# Swaps in a nanobody against tubulin-specific chaperone A

The target is tubulin-specific chaperone A from Metschnikowia, possibly one domain of it. The site is a helical surface that mixes charged side chains with leucine, methionine and tyrosine.

Target sequence: MPPSQLQIQTRALERLKKEKALYFKELEAELKILGEMESCMADAYDIKKQHEITSESKRMIDELNKRIAEYRTKLADFVAKYNGEENLDVAKALLTEF

Starting nanobody: QVQLVESGGGLVQAEGSLRLSCLVSGDISSNAVMGWYRQAPGKQREFVARIFDPEFIDYADSVRGRFTISKDNSKKTLYLQMGSLQPEDTAVYYCRLTDDGPYWGQGTQVTVSS

This is the structural model for those sequences.
Amino acid sequence: MPPSQLQIQTRALERLKKEKALYFKELEAELKILGEMESCMADAYDIKKQHEITSESKRMIDELNKRIAEYRTKLADFVAKYNGEENLDVAKALLTEF
Amino acid sequence: QVQLVESGGGLVQAEGSLRLSCLVSGDISSNAVMGWYRQAPGKQREFVARIFDPEFIDYADSVRGRFTISKDNSKKTLYLQMGSLQPEDTAVYYCRLTDDGPYWGQGTQVTVSS
């Protein structure tokens, strides 16, 4: 059986959130490196390069936040109109997360 | 260990087409997310496309309608079919896979001449 529309949309949002969490973990590691560089007065050029690395991760997170918001809206609309037999608990739980 | 190798880049005229490939080595789960990113000269790397399943594909606004992402699980290969190419599409294109952690390829150069 092919996946239902509920399953597709629920899984899409879950996987986008996981992708964001991995980028956030990358950003946390990059910020730690930057803090260590500033604390030990590393070369200014190296600090500038590290800022560029953290900026990339922040933009990737911003892009994912935009996509997550779009998919959350789609799922919310789908759940609001749903009149079938499938259990909605997972979808509703995802919609109440921040 | 998972490794990603991109290929298919090159020089192409504006309005032309290219197909990029990303060969995956190693074991990946059925839940792996695969995608393409690019970095233009003097700019930071940006999202291009990602595929969760054949039913669920996400594109950056700048490439929607011109690019198509797909994958072939039997060949462990991710593809990016790029059409209606413009000079603004000139970049190094990177394959990314997310499974137990993120993996990046080394990139393939795409150059679109006017």
């Amino acid at each position: 059986m092919p996946p239902s529309q509920l399953q597709i949309q629920t899984r899409a949002l879950e996987r986008l959130k996981k992708e964001k969490a991995l980028y956030f973990k990358e950003l946390e590691a990059e910020l730690k490196i930057l803090g260590e560089m500033e604390s030990c007065m590393a070369d200014a050029y190296d600090i500038k390069k590290q800022h560029e690395i953290t900026s990339e991760s922040k933009r990737m997170i911003d892009e994912l936040n935009k996509r997550i918001a779009e998919y959350r809206t789609k799922l919310a609309d789908f759940v609001a109109k749903y009149n079938g037999e499938e259990n909605l608990d997972v979808a509703k739980a995802l919609l109440t997360e921040f | 260990q998972v490794q990603l190798v991109e290929s298919g880049g090159g020089l192409v005229q504006a309005e032309g087409s290219l197909r990029l490939s990303c060969l995956v080595s190693g074991d990946i789960s059925s839940n792996a997310v695969m995608g393409w990113y690019r970095q233009a000269p003097g700019k930071q790397r940006e999202f291009v496309a990602r595929i969760f399943d054949p039913e669920f594909i996400d594109y950056a606004d700048s490439v929607r309608g011109r690019f198509t992402i797909s994958k072939d699980n039997s060949k462990k290969t991710l593809y990016l079919q790029m059409g209606s190419l413009q000079p603004e599409d000139t970049a190094v294109y990177y394959c990314r896979l997310t499974d137990d952690g993120p993996y990046w390829g080394q990139g393939t150069q795409v150059t679109v001449s006017s």

Numbering runs sequentially along each chain, with no antibody scheme. All structures and binding effects here are predicted by computer, and none is measured in the laboratory.

Initially, the binder's CDR2 lies against target Ala12, Arg15, Leu16 and Tyr71, its CDR3 meets Glu19, Tyr23 and Glu26, and its framework covers Glu56 to Arg67. Each candidate is built from, and compared with, the incumbent, the best design so far.

## F52V and D99S

This candidate is predicted to diminish binding sharply, and yields no reliable pose. In the incumbent, binder Phe52 rests on target Arg15 and Leu16, while Asp99 makes a backbone hydrogen bond to target Lys18. Valine may be too short to replace the ring, though either swap could be responsible.

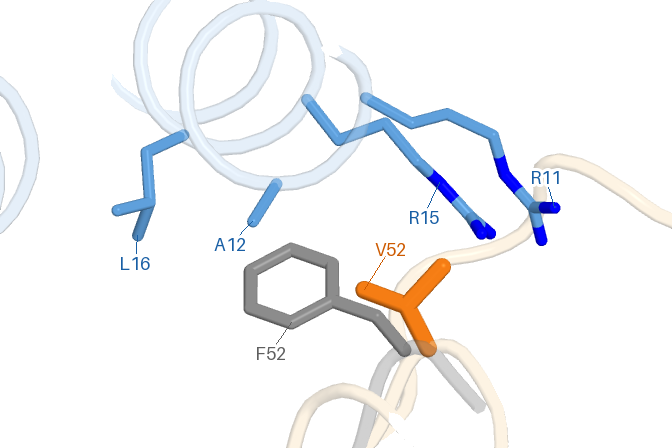
F52V overlaid on the incumbent's pose near target Arg15 and Leu16, with the old side chain gray, the new one orange and target residues blue. Here and below, any dashes link polar atoms that lie close in one sampled model; a bond that most other predictions lack is treated as absent in the text.

## R50E and F56Y

These swaps are expected to hurt badly, leaving the pose uncertain. Binder Arg50 starts in a salt bridge with target Glu63, which glutamate would plausibly repel. F56Y adds a hydroxyl to the ring lying on target Ala12 and Tyr71.

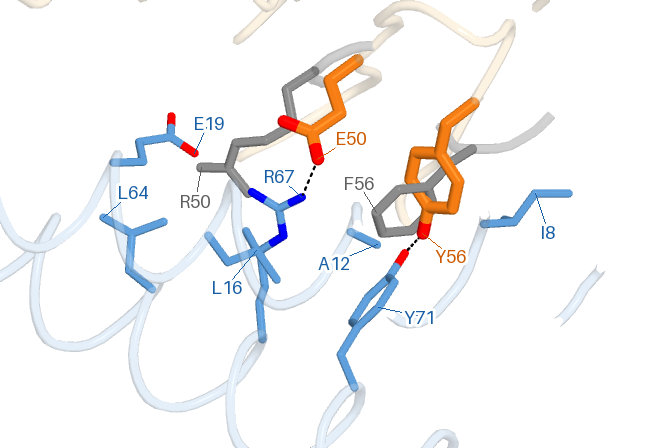
R50E and F56Y near target Ala12, Leu64, Arg67 and Tyr71.

## F52Y and F56Y

The paired tyrosines are predicted to diminish binding. Both keep the old contacts, and Tyr56 also reaches target Ile8, but binder Asp53 loses its salt bridge to target Arg11. That loss may contribute, as may the cost of placing hydroxyls against nonpolar surface.

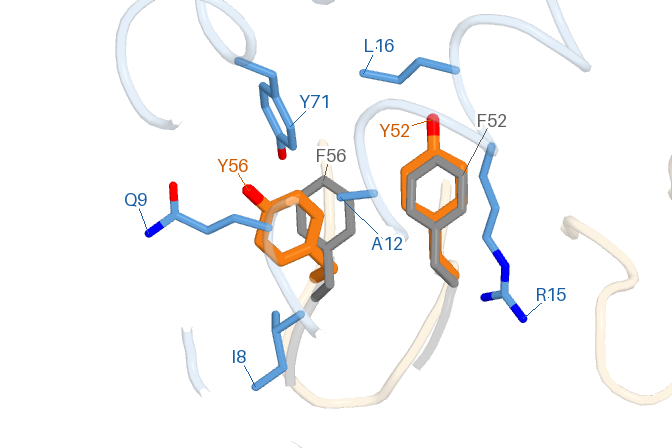
F52Y and F56Y near target Ile8, Ala12, Arg15, Leu16 and Tyr71.

## R50A and F52Y

A large loss of binding is expected, and no dependable pose emerges. Alanine cannot form binder Arg50's salt bridge to target Glu63. Since the previous candidate holds a pose with Tyr52, suspicion falls on R50A.

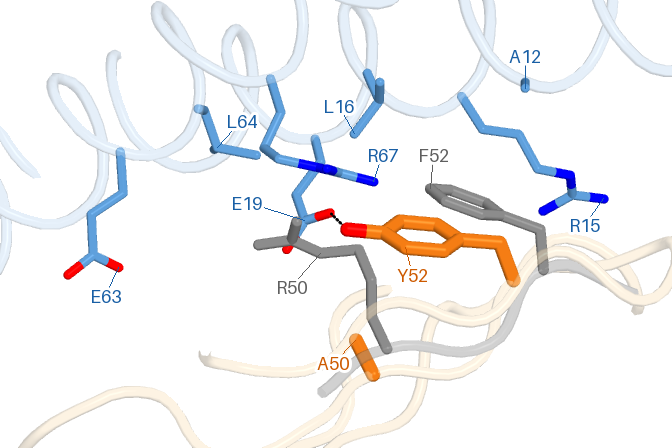
R50A and F52Y near target Arg15, Leu16, Glu63 and Leu64.

## P54D and D99E

Together, these swaps are predicted to boost binding, and this candidate becomes the incumbent. Binder position 54, in CDR2, has no stable contact before or after. In CDR3, Glu99 grazes target Leu22 in place of the backbone bond to Lys18.

Elsewhere, binder Asp61 gains a salt bridge to target Arg67 but nears the like-charged Glu70. Binder Asn31, Asp53 and Thr98 lose contacts with target Arg15, Arg11 and Glu19, respectively. These mixed changes do not clearly explain the gain.

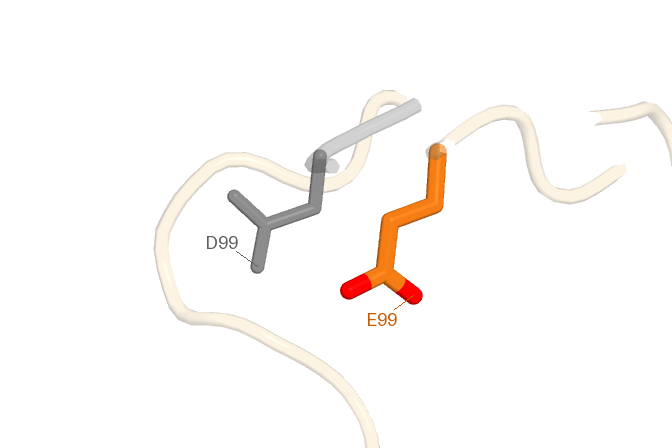
D99E, with no target residue close enough to draw.

## F52L and E99D

This pair is expected to hurt. Binder Phe52 now spans target Arg15, Leu16 and Glu19, whereas leucine reaches only Arg15, and Asp99 loses the light touch on Leu22. Binder Phe56 also slips off target Leu16 and Tyr71 toward Ile8, and Arg50 leaves Leu64. The ring at 52 may support the packing around it.

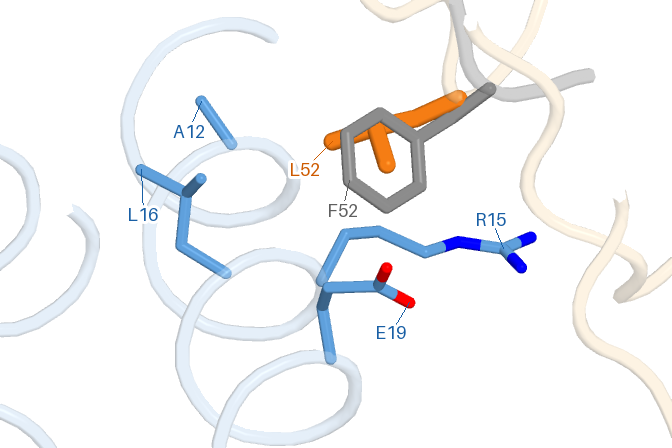
F52L near target Arg15, Leu16 and Glu19.

## R50N and F52S

The prediction is for greatly diminished binding. Binder Asn50 gives up arginine's packing on target Leu64 and only brushes Glu19 and Arg67, while Ser52 scarcely reaches Arg15. New contacts, including a hydrogen bond from binder Asp58 to target Tyr71, apparently cannot make up for the two smaller side chains.

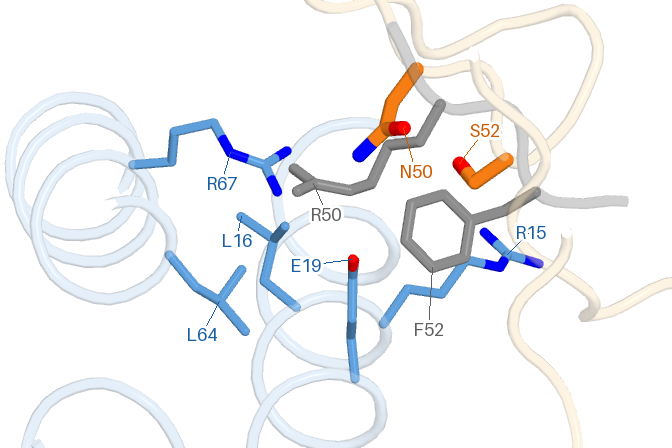
R50N and F52S near target Arg15, Leu16, Glu19, Leu64 and Arg67.

## E55R and F56E

These swaps are predicted to diminish binding. Binder Arg55 reaches target Pro2 and Pro3, where glutamate had no lasting contact. Glu56 touches target Ile8 and Ala12 but loses phenylalanine's hold on Leu16 and Tyr71, a patch that probably suits a ring better than a charge.

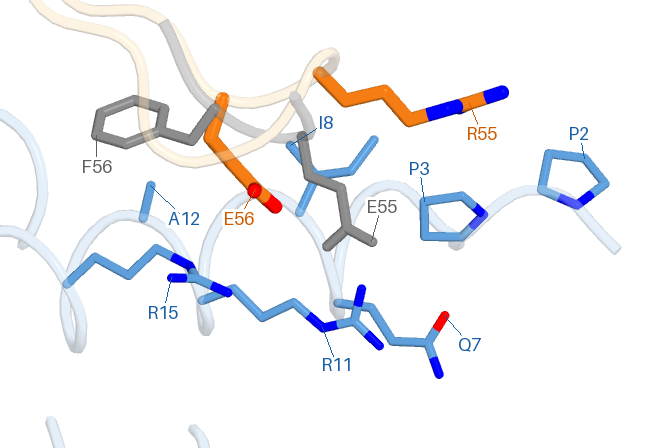
E55R and F56E near target Pro2, Pro3, Ile8 and Ala12.

## E55T and F56K

This candidate is expected to hurt severely and has no trustworthy pose. Binder Glu55 has no regular contact to lose, so the likelier cause is replacing Phe56, on target Ala12, Leu16 and Tyr71, with a flexible, charged chain.

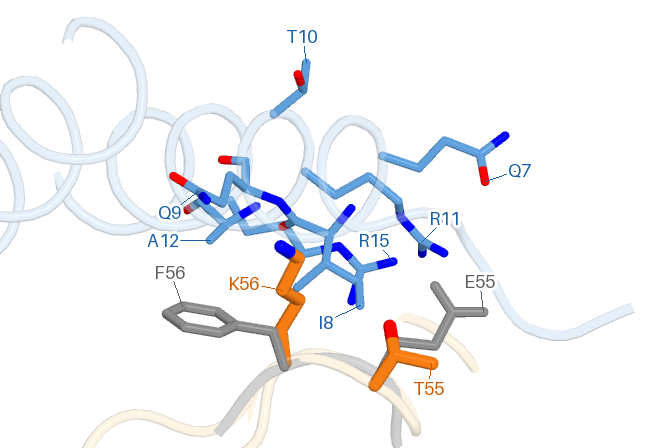
E55T and F56K overlaid on the incumbent's pose near target Ile8, Arg11, Ala12 and Arg15.

## F52V and P102E

Predicted binding diminishes steeply, and the pose is unresolved. Valine again removes the binder ring over target Arg15 and Leu16. Binder Pro102 lies against target Glu26, so glutamate there may add repulsion.

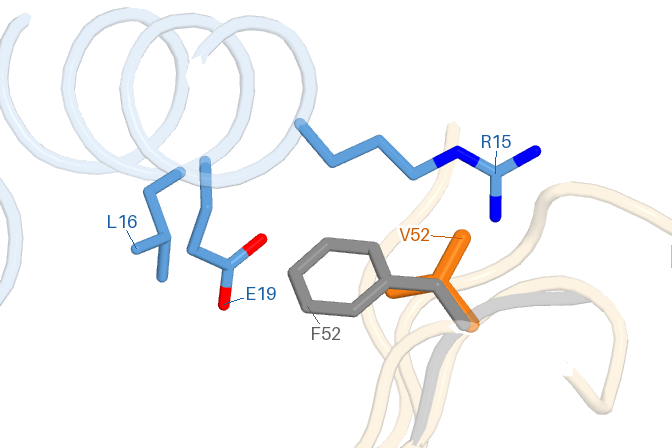
F52V overlaid on the incumbent's pose near target Arg15, Leu16 and Glu19.

## D58W and R96Y

These aromatic swaps are expected to hurt greatly, with no convincing pose. Binder Asp58 forms a salt bridge with target Arg67. Arg96 forms one with target Glu26, and also packs against and hydrogen-bonds to Tyr23. Neither ring can supply the lost charge, and their bulk may fit poorly.

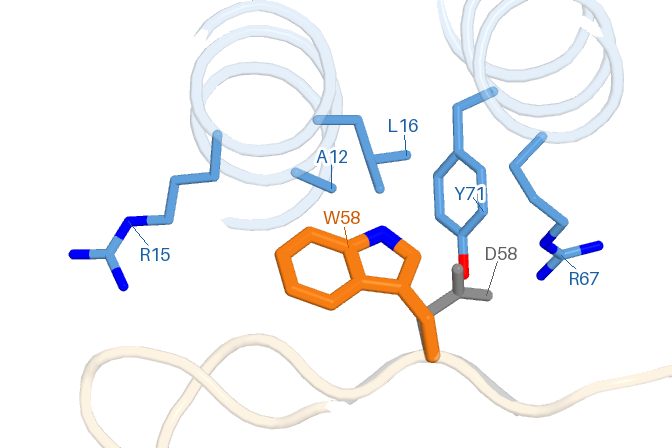
D58W overlaid on the incumbent's pose near target Leu16, Arg67 and Tyr71.

## R50W and R96Y

Binding is predicted to diminish drastically, again without a credible pose. Tryptophan may fit poorly where binder Arg50 lies on target Leu64, and Tyr96 cannot form the salt bridge to target Glu26.

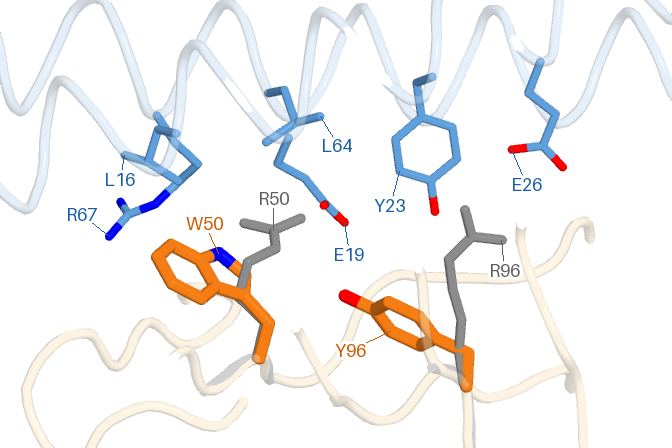
R50W and R96Y overlaid on the incumbent's pose near target Tyr23, Glu26 and Leu64.

## D53V and D58T

This pair is expected to help, and the candidate takes over as the incumbent. Binder Val53 drops aspartate's salt bridge to target Arg15 and makes no persistent contact. Thr58 packs against target Arg67 instead of pairing with its charge.

Meanwhile, binder Phe56 gains packing on target Arg15, Arg45 gains a backbone hydrogen bond to Arg59, and Arg64 gains a salt bridge to Glu70. Binder Asp61 no longer sits near that like-charged glutamate. These adjustments may outweigh the lost bridges, though neither swap can be credited alone.

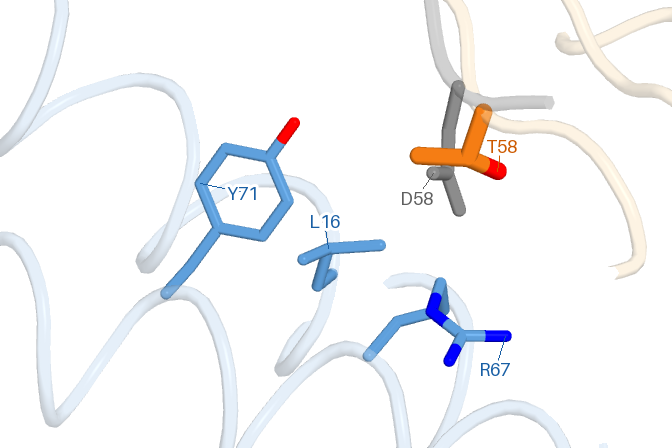
D58T near target Leu16, Arg67 and Tyr71.

## R50L and R96L

The two leucines are predicted to diminish binding heavily, and no clear pose results. Leucine might seem suited to target Leu64, but it lacks binder Arg50's reach. At 96 it cannot reproduce the polar bonds to target Tyr23 and Glu26.

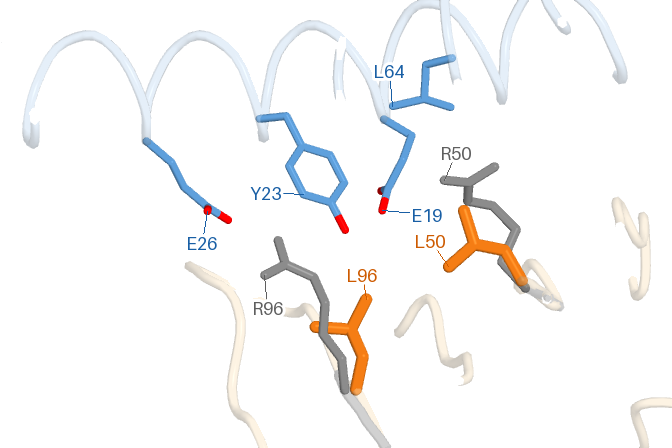
R50L and R96L overlaid on the incumbent's pose near target Tyr23, Glu26 and Leu64.

## V33Y and R50K

These swaps are expected to hurt substantially, leaving the pose in doubt. Binder Val33, in CDR1, sits against target Glu19, where tyrosine may be too bulky. Lysine keeps Arg50's charge beside target Leu64 but lacks its broad, flat tip.

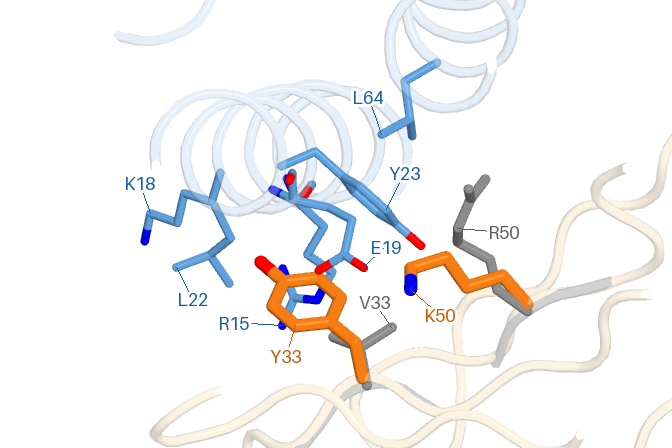
V33Y and R50K overlaid on the incumbent's pose near target Glu19 and Leu64.

## R96F and P102H

A major drop in binding is predicted, along with a different pose. Binder Phe96 lies on target Glu38, while His102 hydrogen-bonds to that residue's backbone and packs against Glu38, Ala44 and Ile47. The old contacts with Tyr23 and Glu26 are gone, suggesting that they help hold CDR3 in place.

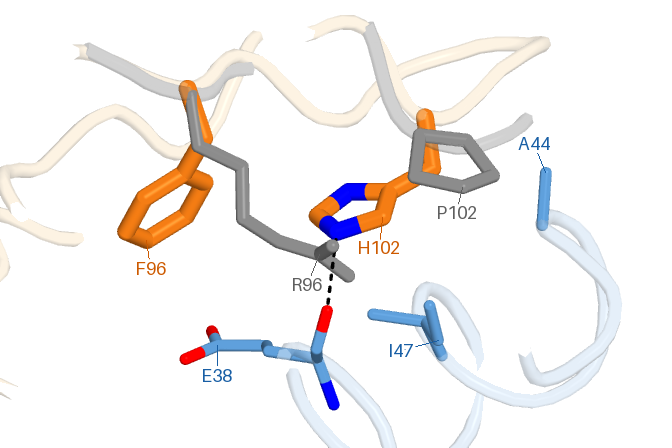
R96F and P102H, with the two designs superimposed, near target Glu38, Ala44 and Ile47.

## The final design

The best design carries D53V, P54D, D58T and D99E. It is predicted to bind far better than the start, with a confidently modelled interface in which binder Asp54 now forms a salt bridge to target Arg15.

Final sequence: QVQLVESGGGLVQAEGSLRLSCLVSGDISSNAVMGWYRQAPGKQREFVARIFVDEFITYADSVRGRFTISKDNSKKTLYLQMGSLQPEDTAVYYCRLTEDGPYWGQGTQVTVSS

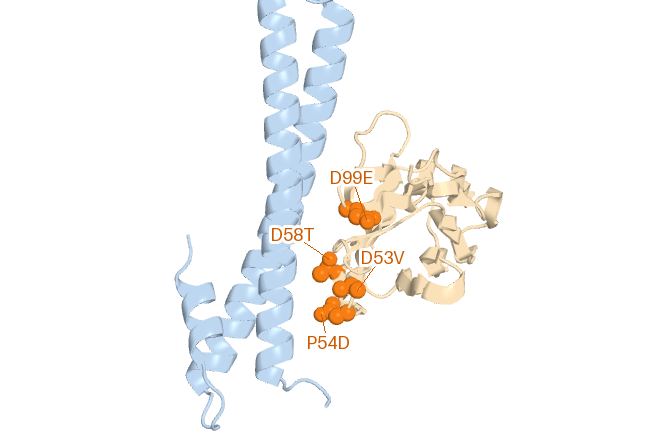
The final complex, with the target pale blue, the binder pale orange and side chains that differ from the start as orange spheres.

## What the target wants

The predictions favor phenylalanine at binder positions 52 and 56, covering target Ala12, Arg15, Leu16, Glu19 and Tyr71. They also favor arginine at 50, against target Leu64, and at 96, against Tyr23 and Glu26. Every candidate that alters one of these positions fares worse, although paired swaps leave individual blame uncertain.

Around this core, the favored design places binder Val33 and Thr98 on target Glu19, Pro102 on Glu26 and Thr58 on Arg67. In the framework, binder Tyr37 meets target Tyr23 and Met60, while Arg45, Asp61 and Arg64 pair with target Glu56, Arg67 and Glu70, respectively. The salt bridges from binder positions 53 and 58 appear dispensable.

The predictions argue against shrinking or hydroxylating the two phenylalanines, putting a charge at 56, or replacing the arginines at 50 and 96.